The starting design was a nanobody set against a bacterial protein containing an Activator of Hsp90 ATPase homologue 1/2-like C-terminal domain.

Target sequence: MTGIYHSTFVIERIYDATPVRVFKAFSDEKAKAMWFGGPADVITSGQSFDFRIGGHETQAGLWPDGRKTEFDCLYYDIEPNQRIVYTYEMKINGERMSVSLAAIEIFAEGSKTRLKLTEQGAYFDGPDGAKGREHGTNWLMDKLGASLAAPVPA

Starting nanobody: QVQLVESGGGLVQAGGSLRLSCAASGRTFSIQLTAWFRQAPGKEREFVAAVTRRGGTNYADSVKGRFTISRDNAKNTVFLQMNSLKPEDTAVYYCAALRLDMAGSHTLATTYWGQGTQVTVSS

The two are predicted to dock like this:
Amino acid sequence: MTGIYHSTFVIERIYDATPVRVFKAFSDEKAKAMWFGGPADVITSGQSFDFRIGGHETQAGLWPDGRKTEFDCLYYDIEPNQRIVYTYEMKINGERMSVSLAAIEIFAEGSKTRLKLTEQGAYFDGPDGAKGREHGTNWLMDKLGASLAAPVPA
Amino acid sequence: QVQLVESGGGLVQAGGSLRLSCAASGRTFSIQLTAWFRQAPGKEREFVAAVTRRGGTNYADSVKGRFTISRDNAKNTVFLQMNSLKPEDTAVYYCAALRLDMAGSHTLATTYWGQGTQVTVSS
């Protein structure tokens, strides 16, 4: 009934951390978990983290409000400390919500880092789905920033 | 804004059936998930069942096989068919509509609640 909605959004942030540390927030499973993981009351399963070209990152979650979420990511390009390009899909209760292509670019900005995220998506839940994705991704980039002030667990 | 009106509650004997309705109005295109919750006296509100706009479902273990959630998109209405009712199913049943702002493996939810409908199952 609803057609496929296509959109692109760009998010930029200046983080008070080095490019190496910002890249580690994506490349290291423990560092990524500090900002990307779901809250403690989500029951997770099917986790994989294979950060390499051709690798998958997957996670399924059961939320207290009845959502069953599935995230499946495939990495296409990785330049250490500089860029990450990947696709991912999102499902809720078995229904595909979107398929996306994302590119993260990391630039030195003095002693800080400028991160640019560009994401293109095909949304099966209409324009409000795309607006919601941009809002949620902005929130997630703020969580990433907050995580950079803390040491990565050993 | 989304407004939700539940109906179909009532008194029924154990083993019986009821069908609840949740009629939605307002900005319903922004809602990705509609769910039923229930709250018995002295207990916390608990999840019962959920359905996506295109029919993806999930059920609490306590109701699987007895309850069926469905939707009629033309009427903006979600239904909960409750079969084989037990006295422990007695509760106020609430419809909830969720707008989900998803990012990676995480989601942010805004929830709109109805006022509830009473279901009483006598033994």
């Amino acid at each position: 009934m609803t057609g496929i909605y296509h959109s692109t959004f760009v998010i930029e942030r200046i983080y008070d951390a080095t490019p190496v540390r910002v890249f580690k927030a994506f490349s290291d499973e423990k560092a990524k978990a500090m900002w990307f993981g779901g809250p403690a009351d989500v029951i997770t399963s099917g986790q994989s983290f294979d950060f390499r070209i051709g690798g998958h990152e997957t996670q399924a979650g059961l939320w207290p409000d009845g959502r069953k979420t599935e995230f499946d990511c495939l990495y296409y390009d990785i330049e250490p400390n500089q860029r990450i390009v990947y696709t991912y899909e999102m499902k809720i209760n078995g229904e595909r919500m979107s398929v996306s292509l994302a590119a993260i670019e990391i630039f030195a900005e003095g002693s800080k880092t400028r991160l640019k995220l560009t994401e293109q998506g095909a949304y099966f839940d209409g324009p409000d789905g795309a607006k919601g994705r941009e809002h949620g991704t902005n929130w997630l980039m703020d969580k990433l920033g907050a995580s950079l002030a803390a040491p990565v667990p050993a | 804004q989304v407004q939700l009106v539940e109906s179909g509650g009532g008194l029924v004997q154990a083993g019986g059936s009821l069908r609840l309705s949740c009629a939605a109005s307002g900005r319903t295109f922004s809602i990705q998930l509609t769910a039923w919750f229930r709250q018995a006296p002295g207990k916390e509100r608990e999840f019962v069942a959920a359905v996506t706009r295109r029919g993806g479902t999930n059920y609490a273990d306590s109701v699987k096989g007895r309850f069926t959630i469905s939707r009629d998109n033309a009427k903006n209405t979600v239904f909960l068919q409750m079969n084989s009712l037990k006295p422990e199913d007695t509760a106020v049943y609430y419809c909830a509509a969720l707008r989900l702002d998803m990012a990676g493996s995480h989601t942010l939810a805004t929830t709109y609640w109805g006022q509830g409908t009473q279901v009483t199952v006598s033994s």

Residues are numbered sequentially along each chain, without an antibody numbering scheme. All structures and binding effects described here were computed, and none was measured.

The binder's CDR3 lay between the target's helices and strands, with Met102 against target Met90 and Ile92, and His106 and Leu108 against target Trp139. CDR2 gathered around target Glu95, while CDR1 reached Met97, Asp128 and Arg67. The binder's framework residues Phe37 and Phe47 rested on target Asp65. Each candidate was made from the baseline, the best design up to that point, and compared with it.

## Candidate 1: two CDR2 positions

The pair p.Thr52Ser and p.Asn58Asp was far inferior by the score, and no reliable pose emerged. Binder Thr52 had packed against target Ile92 and Asn93 and hydrogen-bonded to Glu95, while Asn58 had bonded to the target's Gly66 backbone. Serine lacks threonine's methyl group, and aspartate lacks asparagine's hydrogen-bond donor, so either loss might have mattered.

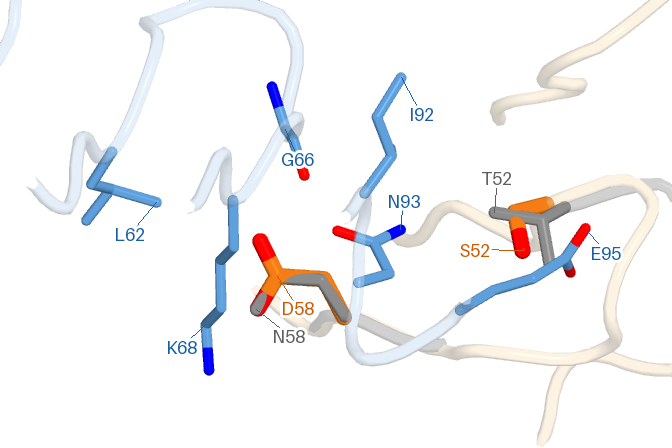
The p.Thr52Ser and p.Asn58Asp variant is overlaid on the earlier pose near Gly66, Lys68, Ile92 and Glu95, with old side chains gray, new ones orange and target residues blue. Only one of the repeated predictions is pictured each time, with dashes for its possible hydrogen bonds; the text counts only contacts that most of the models share.

## Candidate 2: aromatics in CDR1 and CDR3

With p.Gln32Tyr and p.Thr107Trp, predicted binding was much weaker and the pose uncertain. Binder Gln32 had leaned on target Met97, and Thr107 had touched target Trp63 and hydrogen-bonded to Arg67. The large rings may not have fitted, though their effects could not be separated.

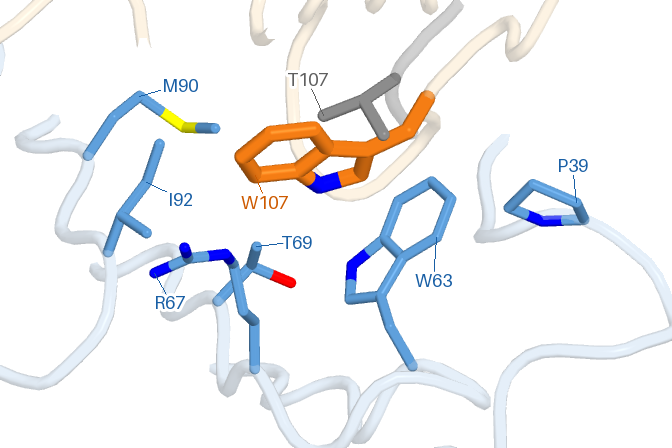
The mutation p.Thr107Trp is shown with target Trp63, Arg67 and Met90.

## Candidate 3: position 56

On its own, p.Gly56Leu was computed to be highly unfavorable, leaving no dependable pose. Binder Gly56 had only grazed target Asn93 and Glu95. Glycine takes little room and allows unusual backbone angles, so leucine may have crowded the site or distorted CDR2.

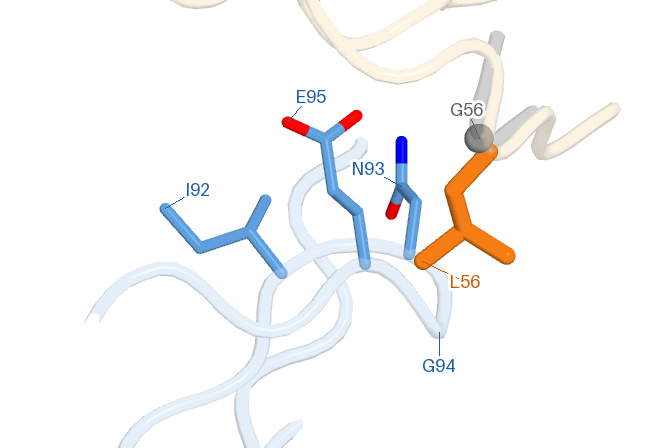
The p.Gly56Leu variant is overlaid on the earlier pose beside target Asn93, Gly94 and Glu95.

## Candidate 4: two CDR3 positions

The predicted effect of p.Leu100Asn with p.Gly104Val was strongly negative, and the binder could not be placed with confidence. Its Leu100 had lain against target Arg67, and Gly104 had brushed target Phe36, Phe71, Met90 and Leu140. Asparagine offers less nonpolar surface, while valine may have been too bulky despite the hydrophobic surroundings.

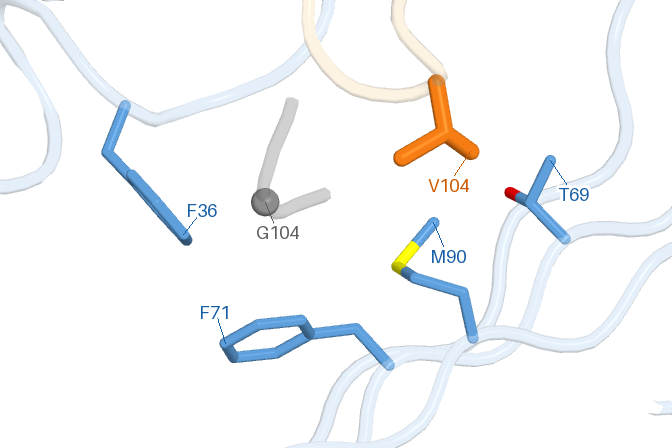
The p.Gly104Val substitution is overlaid on the earlier pose among target Phe36, Phe71 and Met90.

## Candidate 5: position 104

Predicted binding was weaker with p.Gly104Asp. The aspartate contacted target His135, forming a hydrogen bond, in place of glycine's hydrophobic neighbors. Meanwhile, binder Asp101 lost its own bond to His135, Ser105 lost its bond to the target's Phe36 backbone, and Phe47 left target Asp65. A side chain here seems to have unsettled the surrounding interface.

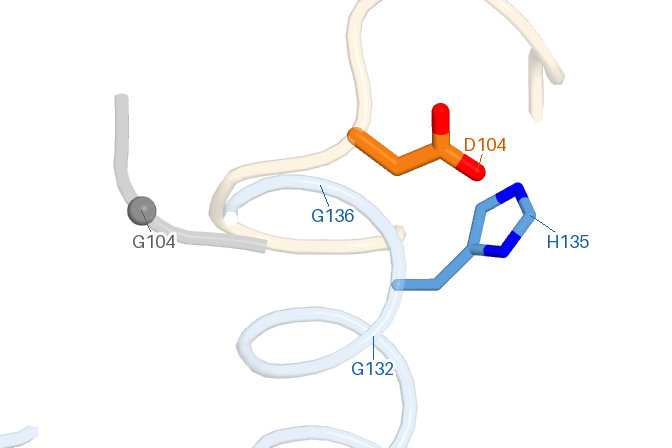
The mutation p.Gly104Asp appears near target Gly132, His135 and Gly136, with the old binder overlaid on the new pose.

## Candidate 6: all three loops

Combining p.Phe29Trp, p.Ser30Val, p.Thr52Ser and p.Gly104Asn gave a far inferior score and no trustworthy pose. Binder positions 29 and 30 had sat by target Asp128. This candidate again removed the Thr52 methyl group and put a side chain at 104, making both suspects, although neither was isolated.

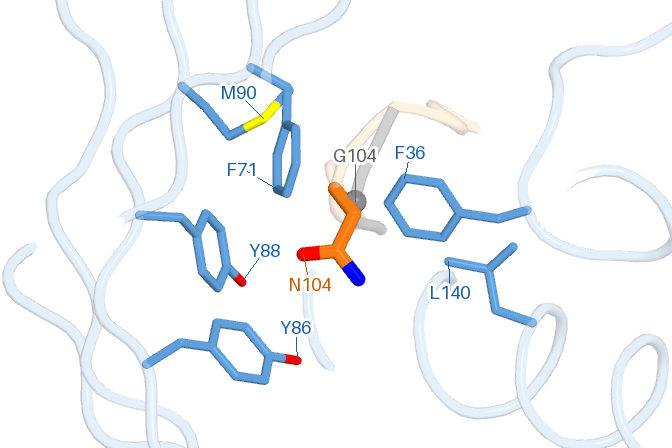
The mutation p.Gly104Asn is shown among target Phe36, Phe71, Met90 and Leu140.

## Candidate 7: glycines and aliphatic side chains

Together, p.Arg27Gly, p.Leu33Gly, p.Gly56Ile and p.Asp101Leu were computed to be very unfavorable, with the pose unresolved. Binder Arg27 had made no lasting contact, but Leu33 had packed against target Arg67 and Asp101 had hydrogen-bonded to target His135. The replacements could not supply those interactions, and isoleucine may have crowded position 56.

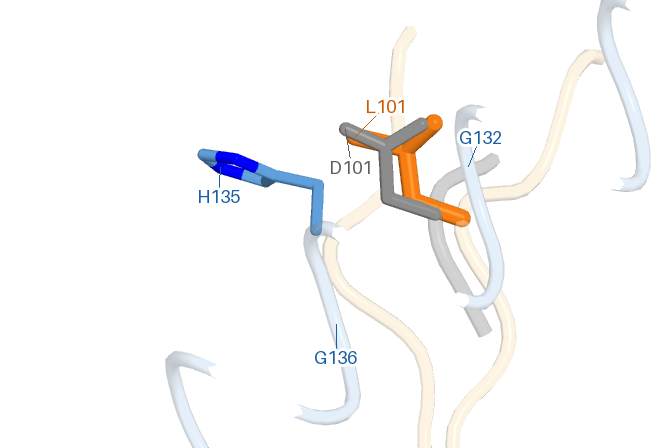
The mutation p.Asp101Leu is shown beside target Gly132, His135 and Gly136.

## Candidate 8: position 106

The mutation p.His106Gln made predicted binding stronger. Histidine had packed against target Gly38, Pro39 and Trp139. Glutamine kept the Gly38 and Trp139 contacts and added hydrogen bonds to the backbone of target Phe36 and Gly37, although binder Thr107 lost touch with target Trp63. A polar group able to reach the backbone where this helix gives way to a loop probably suited the site better than a rigid ring. This candidate became the baseline.

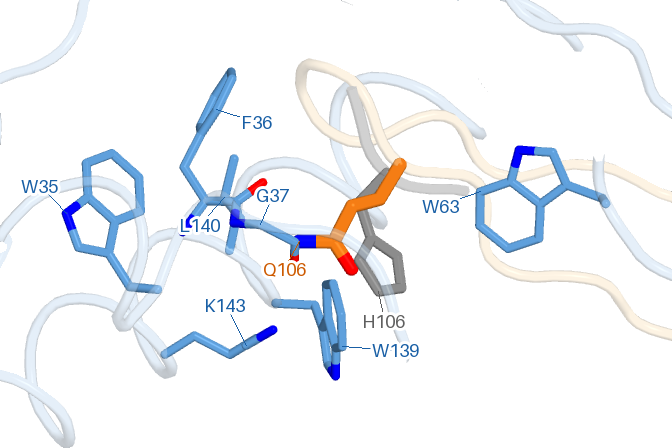
The mutation p.His106Gln is shown with target Phe36, Gly37 and Trp139.

## Candidate 9: positions 53 and 105

Against the new baseline, p.Arg53Asn with p.Ser105Val was inferior by the score. Binder position 53 made only marginal contact before and after, though neighboring Arg54 switched its backbone partner from target Arg96 to Phe124. Ser105 had hydrogen-bonded to target Phe36 and Gln59 and packed against Phe36 and Phe71, whereas valine only rested on Gly37 and Gln59. Withdrawal from those aromatic residues may have contributed.

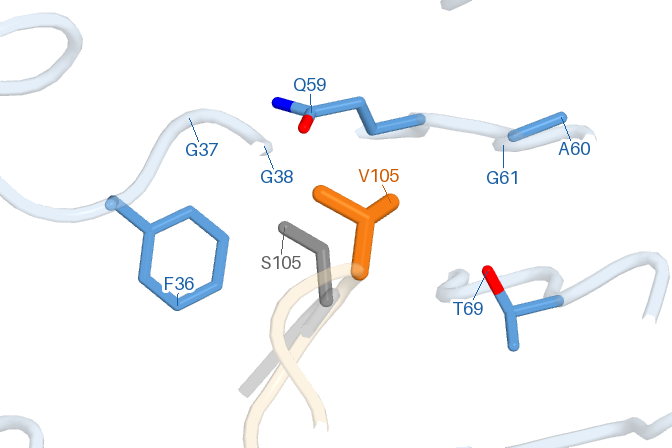
The mutation p.Ser105Val is shown near target Phe36, Gly37 and Gln59.

## Candidate 10: positions 105 and 107

For p.Ser105Pro with p.Thr107Ser, the predicted effect was positive. Proline gave up serine's hydrogen bonds but packed against target Phe36, Gln59 and Phe71, and Ser107 kept a side-chain bond to target Arg67. Binder Gln106 gained packing on target Phe36, while Met102 lost target Met90. Proline's compact ring may have suited the aromatic surface and stiffened the loop, but the credit could not be divided. Both mutations joined the baseline.

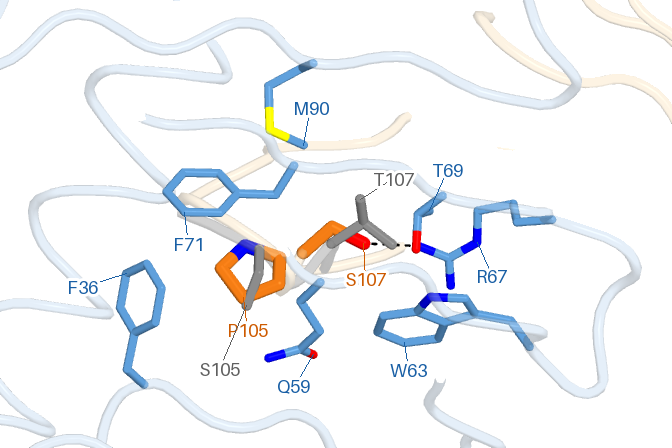
The mutations p.Ser105Pro and p.Thr107Ser are shown with target Phe36, Gln59, Arg67 and Phe71.

## Candidate 11: positions 101 and 108

Predicted binding became much weaker with p.Asp101Gly and p.Leu108Met. Glycine lost the aspartate's hydrogen bond and packing with target His135, and scarcely reached Gly132. Methionine kept target Trp139 and added His135, but binder Gln106 lost contacts with target Trp35, Gly37 and Gly38. Nonpolar contact with His135 was perhaps a poor substitute for a polar anchor.

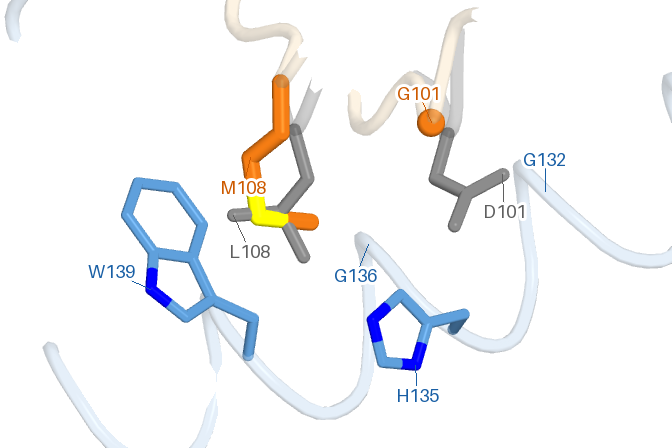
The mutations p.Asp101Gly and p.Leu108Met are shown along target Gly132, His135 and Trp139.

## Candidate 12: position 55

The score was essentially unchanged by p.Gly55Thr. Binder Gly55 had hardly met target Glu95, whereas the backbones of Thr55 and Gly56 now hydrogen-bonded to it. However, Arg54 lost its backbone bond to Glu95 and Thr52 lost target Asn93. The loop appeared to have traded contacts evenly, and the baseline was retained.

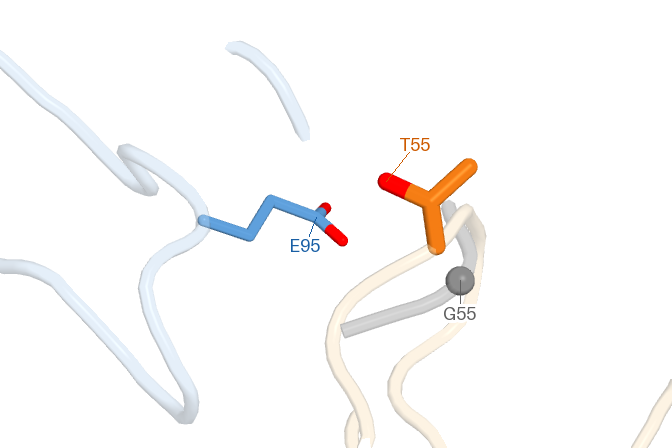
The mutation p.Gly55Thr is shown beside target Glu95.

## Candidate 13: CDR1 and CDR2

The set p.Leu33Tyr, p.Ala50Ile, p.Arg54Met and p.Gly55Asn had a strongly negative predicted effect and yielded no credible pose. Binder Arg54 had formed a salt bridge with target Glu95 and a hydrogen bond to the Arg96 backbone, which methionine's side chain cannot reproduce. Added bulk near target Arg67 and Gly66, from positions 33 and 50, was another possible cause.

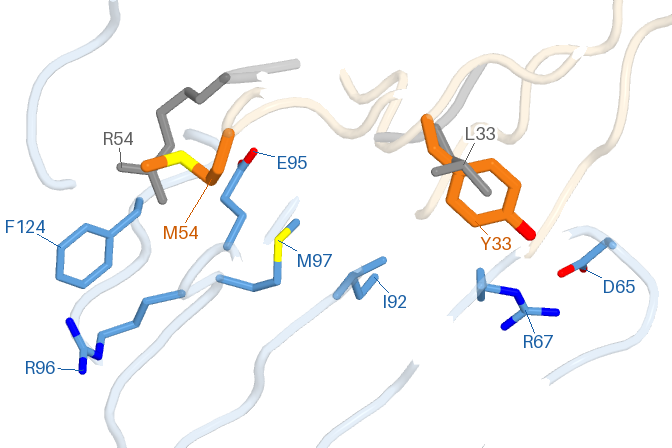
The variant carrying p.Arg54Met and p.Leu33Tyr is overlaid on the earlier pose near target Arg67, Glu95, Arg96 and Phe124.

## Candidate 14: position 100

The single mutation p.Leu100Phe was far inferior by the score. Phenylalanine kept leucine's contact with target Arg67 and also reached Ile92, while binder Met102 lost target Met97. The ring may have disturbed its neighbor, but the contacts did not explain so large a drop.

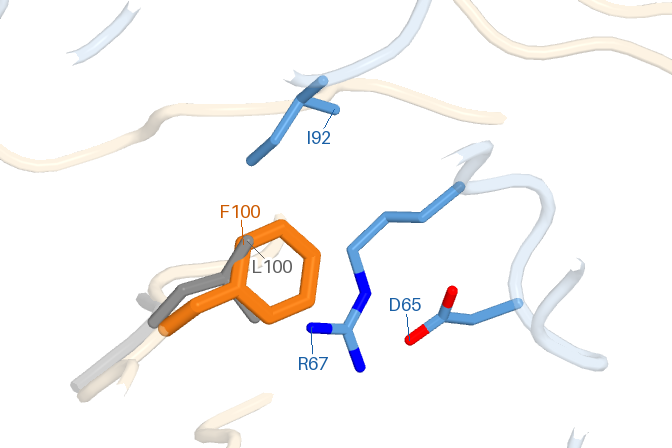
The mutation p.Leu100Phe is shown with target Asp65, Arg67 and Ile92.

## Candidate 15: changes across the loops

The combination of p.Phe29Ser, p.Ser30Ile, p.Gly55Thr and p.Arg99Lys was computed to be favorable. Binder Ser29 hydrogen-bonded to target Asp128, where phenylalanine had only packed, and Ile30 preserved packing on the same residue. Thr55 and Gly56 again made backbone bonds to target Glu95, and position 99 remained without stable contact. Binder Gln32 gained a bond to target Asp125 as Arg53 lost one, and Met102 regained target Met90.

Since p.Gly55Thr had been neutral alone, a better polar match between CDR1 and the target's aspartates was a plausible but untested explanation. All four mutations entered the baseline.

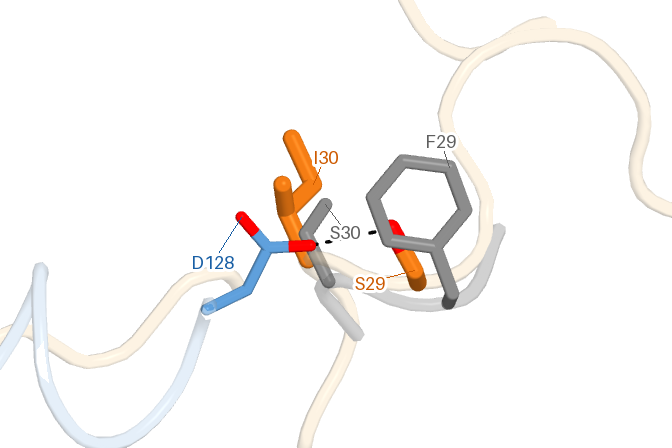
The mutations p.Phe29Ser and p.Ser30Ile are shown beside target Asp128.

## Candidate 16: positions 30 and 100

Introducing p.Ile30Tyr and p.Leu100Phe left predicted binding much weaker. Tyrosine still packed against target Asp128 and phenylalanine again reached target Ile92, but binder Gln32 lost target Met97 and Asp125, and Thr52 lost packing on Glu95. New contacts elsewhere in CDR3 did not compensate. Because p.Leu100Phe had been very unfavorable alone, it could have accounted for the result.

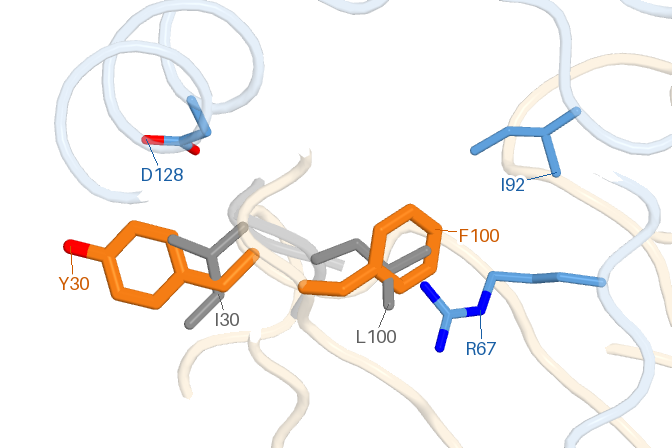
The mutations p.Ile30Tyr and p.Leu100Phe are shown with target Arg67, Ile92 and Asp128.

## Candidate 17: CDR1 and CDR3

With p.Ser29Ile, p.Leu33Met, p.Leu100Arg and p.Gly104Asp, the computed effect was highly unfavorable and no convincing pose was found. Isoleucine removed the binder hydroxyl that had bonded to target Asp128. Both leucines against target Arg67 were replaced, one by a positive charge that might have repelled it, and Asp104 had already scored poorly alone.

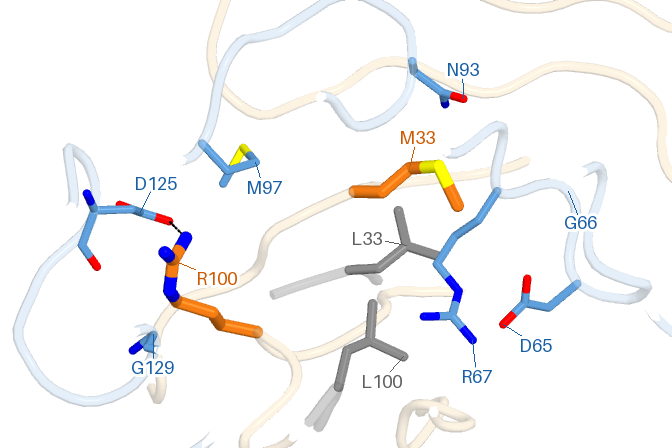
The mutations p.Leu33Met and p.Leu100Arg are shown near target Asp65, Arg67 and Met97.

## Candidate 18: position 106 revisited

Predicted binding was about the same with p.Gln106Ser. Binder Gln106 had by now hydrogen-bonded to target Lys143 and the backbone of Trp35, Phe36 and Gly37. Serine kept only the Gly37 bond and packing on Trp139, suggesting that these were the interactions that counted most. Glutamine stayed in the baseline.

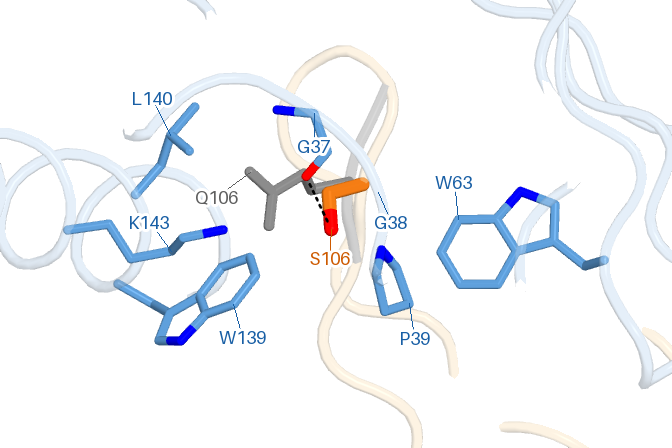
The mutation p.Gln106Ser is shown with target Gly37, Trp139 and Lys143.

## The resulting design

Candidate 15 was the best overall, with a confidently modelled interface and much stronger predicted binding than the start. It carried p.Phe29Ser, p.Ser30Ile, p.Gly55Thr, p.Arg99Lys, p.Ser105Pro, p.His106Gln and p.Thr107Ser.

Final sequence: QVQLVESGGGLVQAGGSLRLSCAASGRTSIIQLTAWFRQAPGKEREFVAAVTRRTGTNYADSVKGRFTISRDNAKNTVFLQMNSLKPEDTAVYYCAALKLDMAGPQSLATTYWGQGTQVTVSS

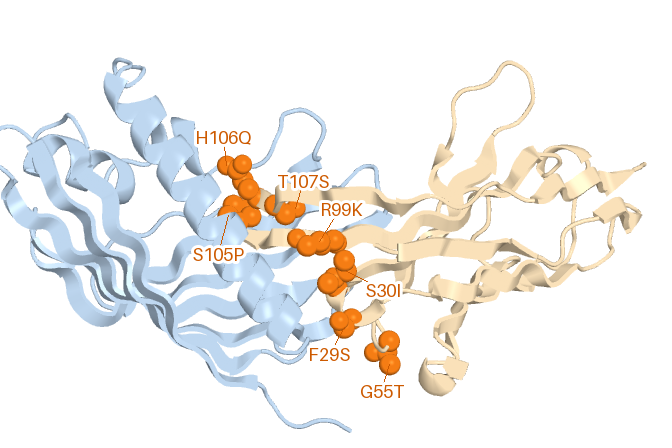
The final complex shows the target in pale blue and the binder in pale orange, with side chains that differ from the start as orange spheres.

## What this target wants

The predictions favored a closely fitted CDR3. At binder position 106, they preferred glutamine or serine, polar residues that reached the target's Gly37 backbone while touching Trp139. Proline at 105, against target Phe36, and serine at 107, bonded to target Arg67, were favored as a pair. The best design also kept Asp101 for target His135, Leu100 for Arg67, and the untested Met102 for the hydrophobic patch of Met90, Ile92 and Met97.

In the other loops, the predictions favored polar partners for the target's acidic residues: Thr52, Arg54 and the CDR2 backbone for Glu95, Ser29 for Asp128, and Gln32 for Asp125. Support for these side chains came only from contacts and combined mutations.

The clearest things to avoid, each computed to be unfavorable alone, were leucine at 56, aspartate at 104 and phenylalanine at 100. Every candidate replacing Gly56, Gly104 or Leu100 scored worse, so the predictions favored keeping both glycines and the leucine, even where a larger side chain offered an extra contact.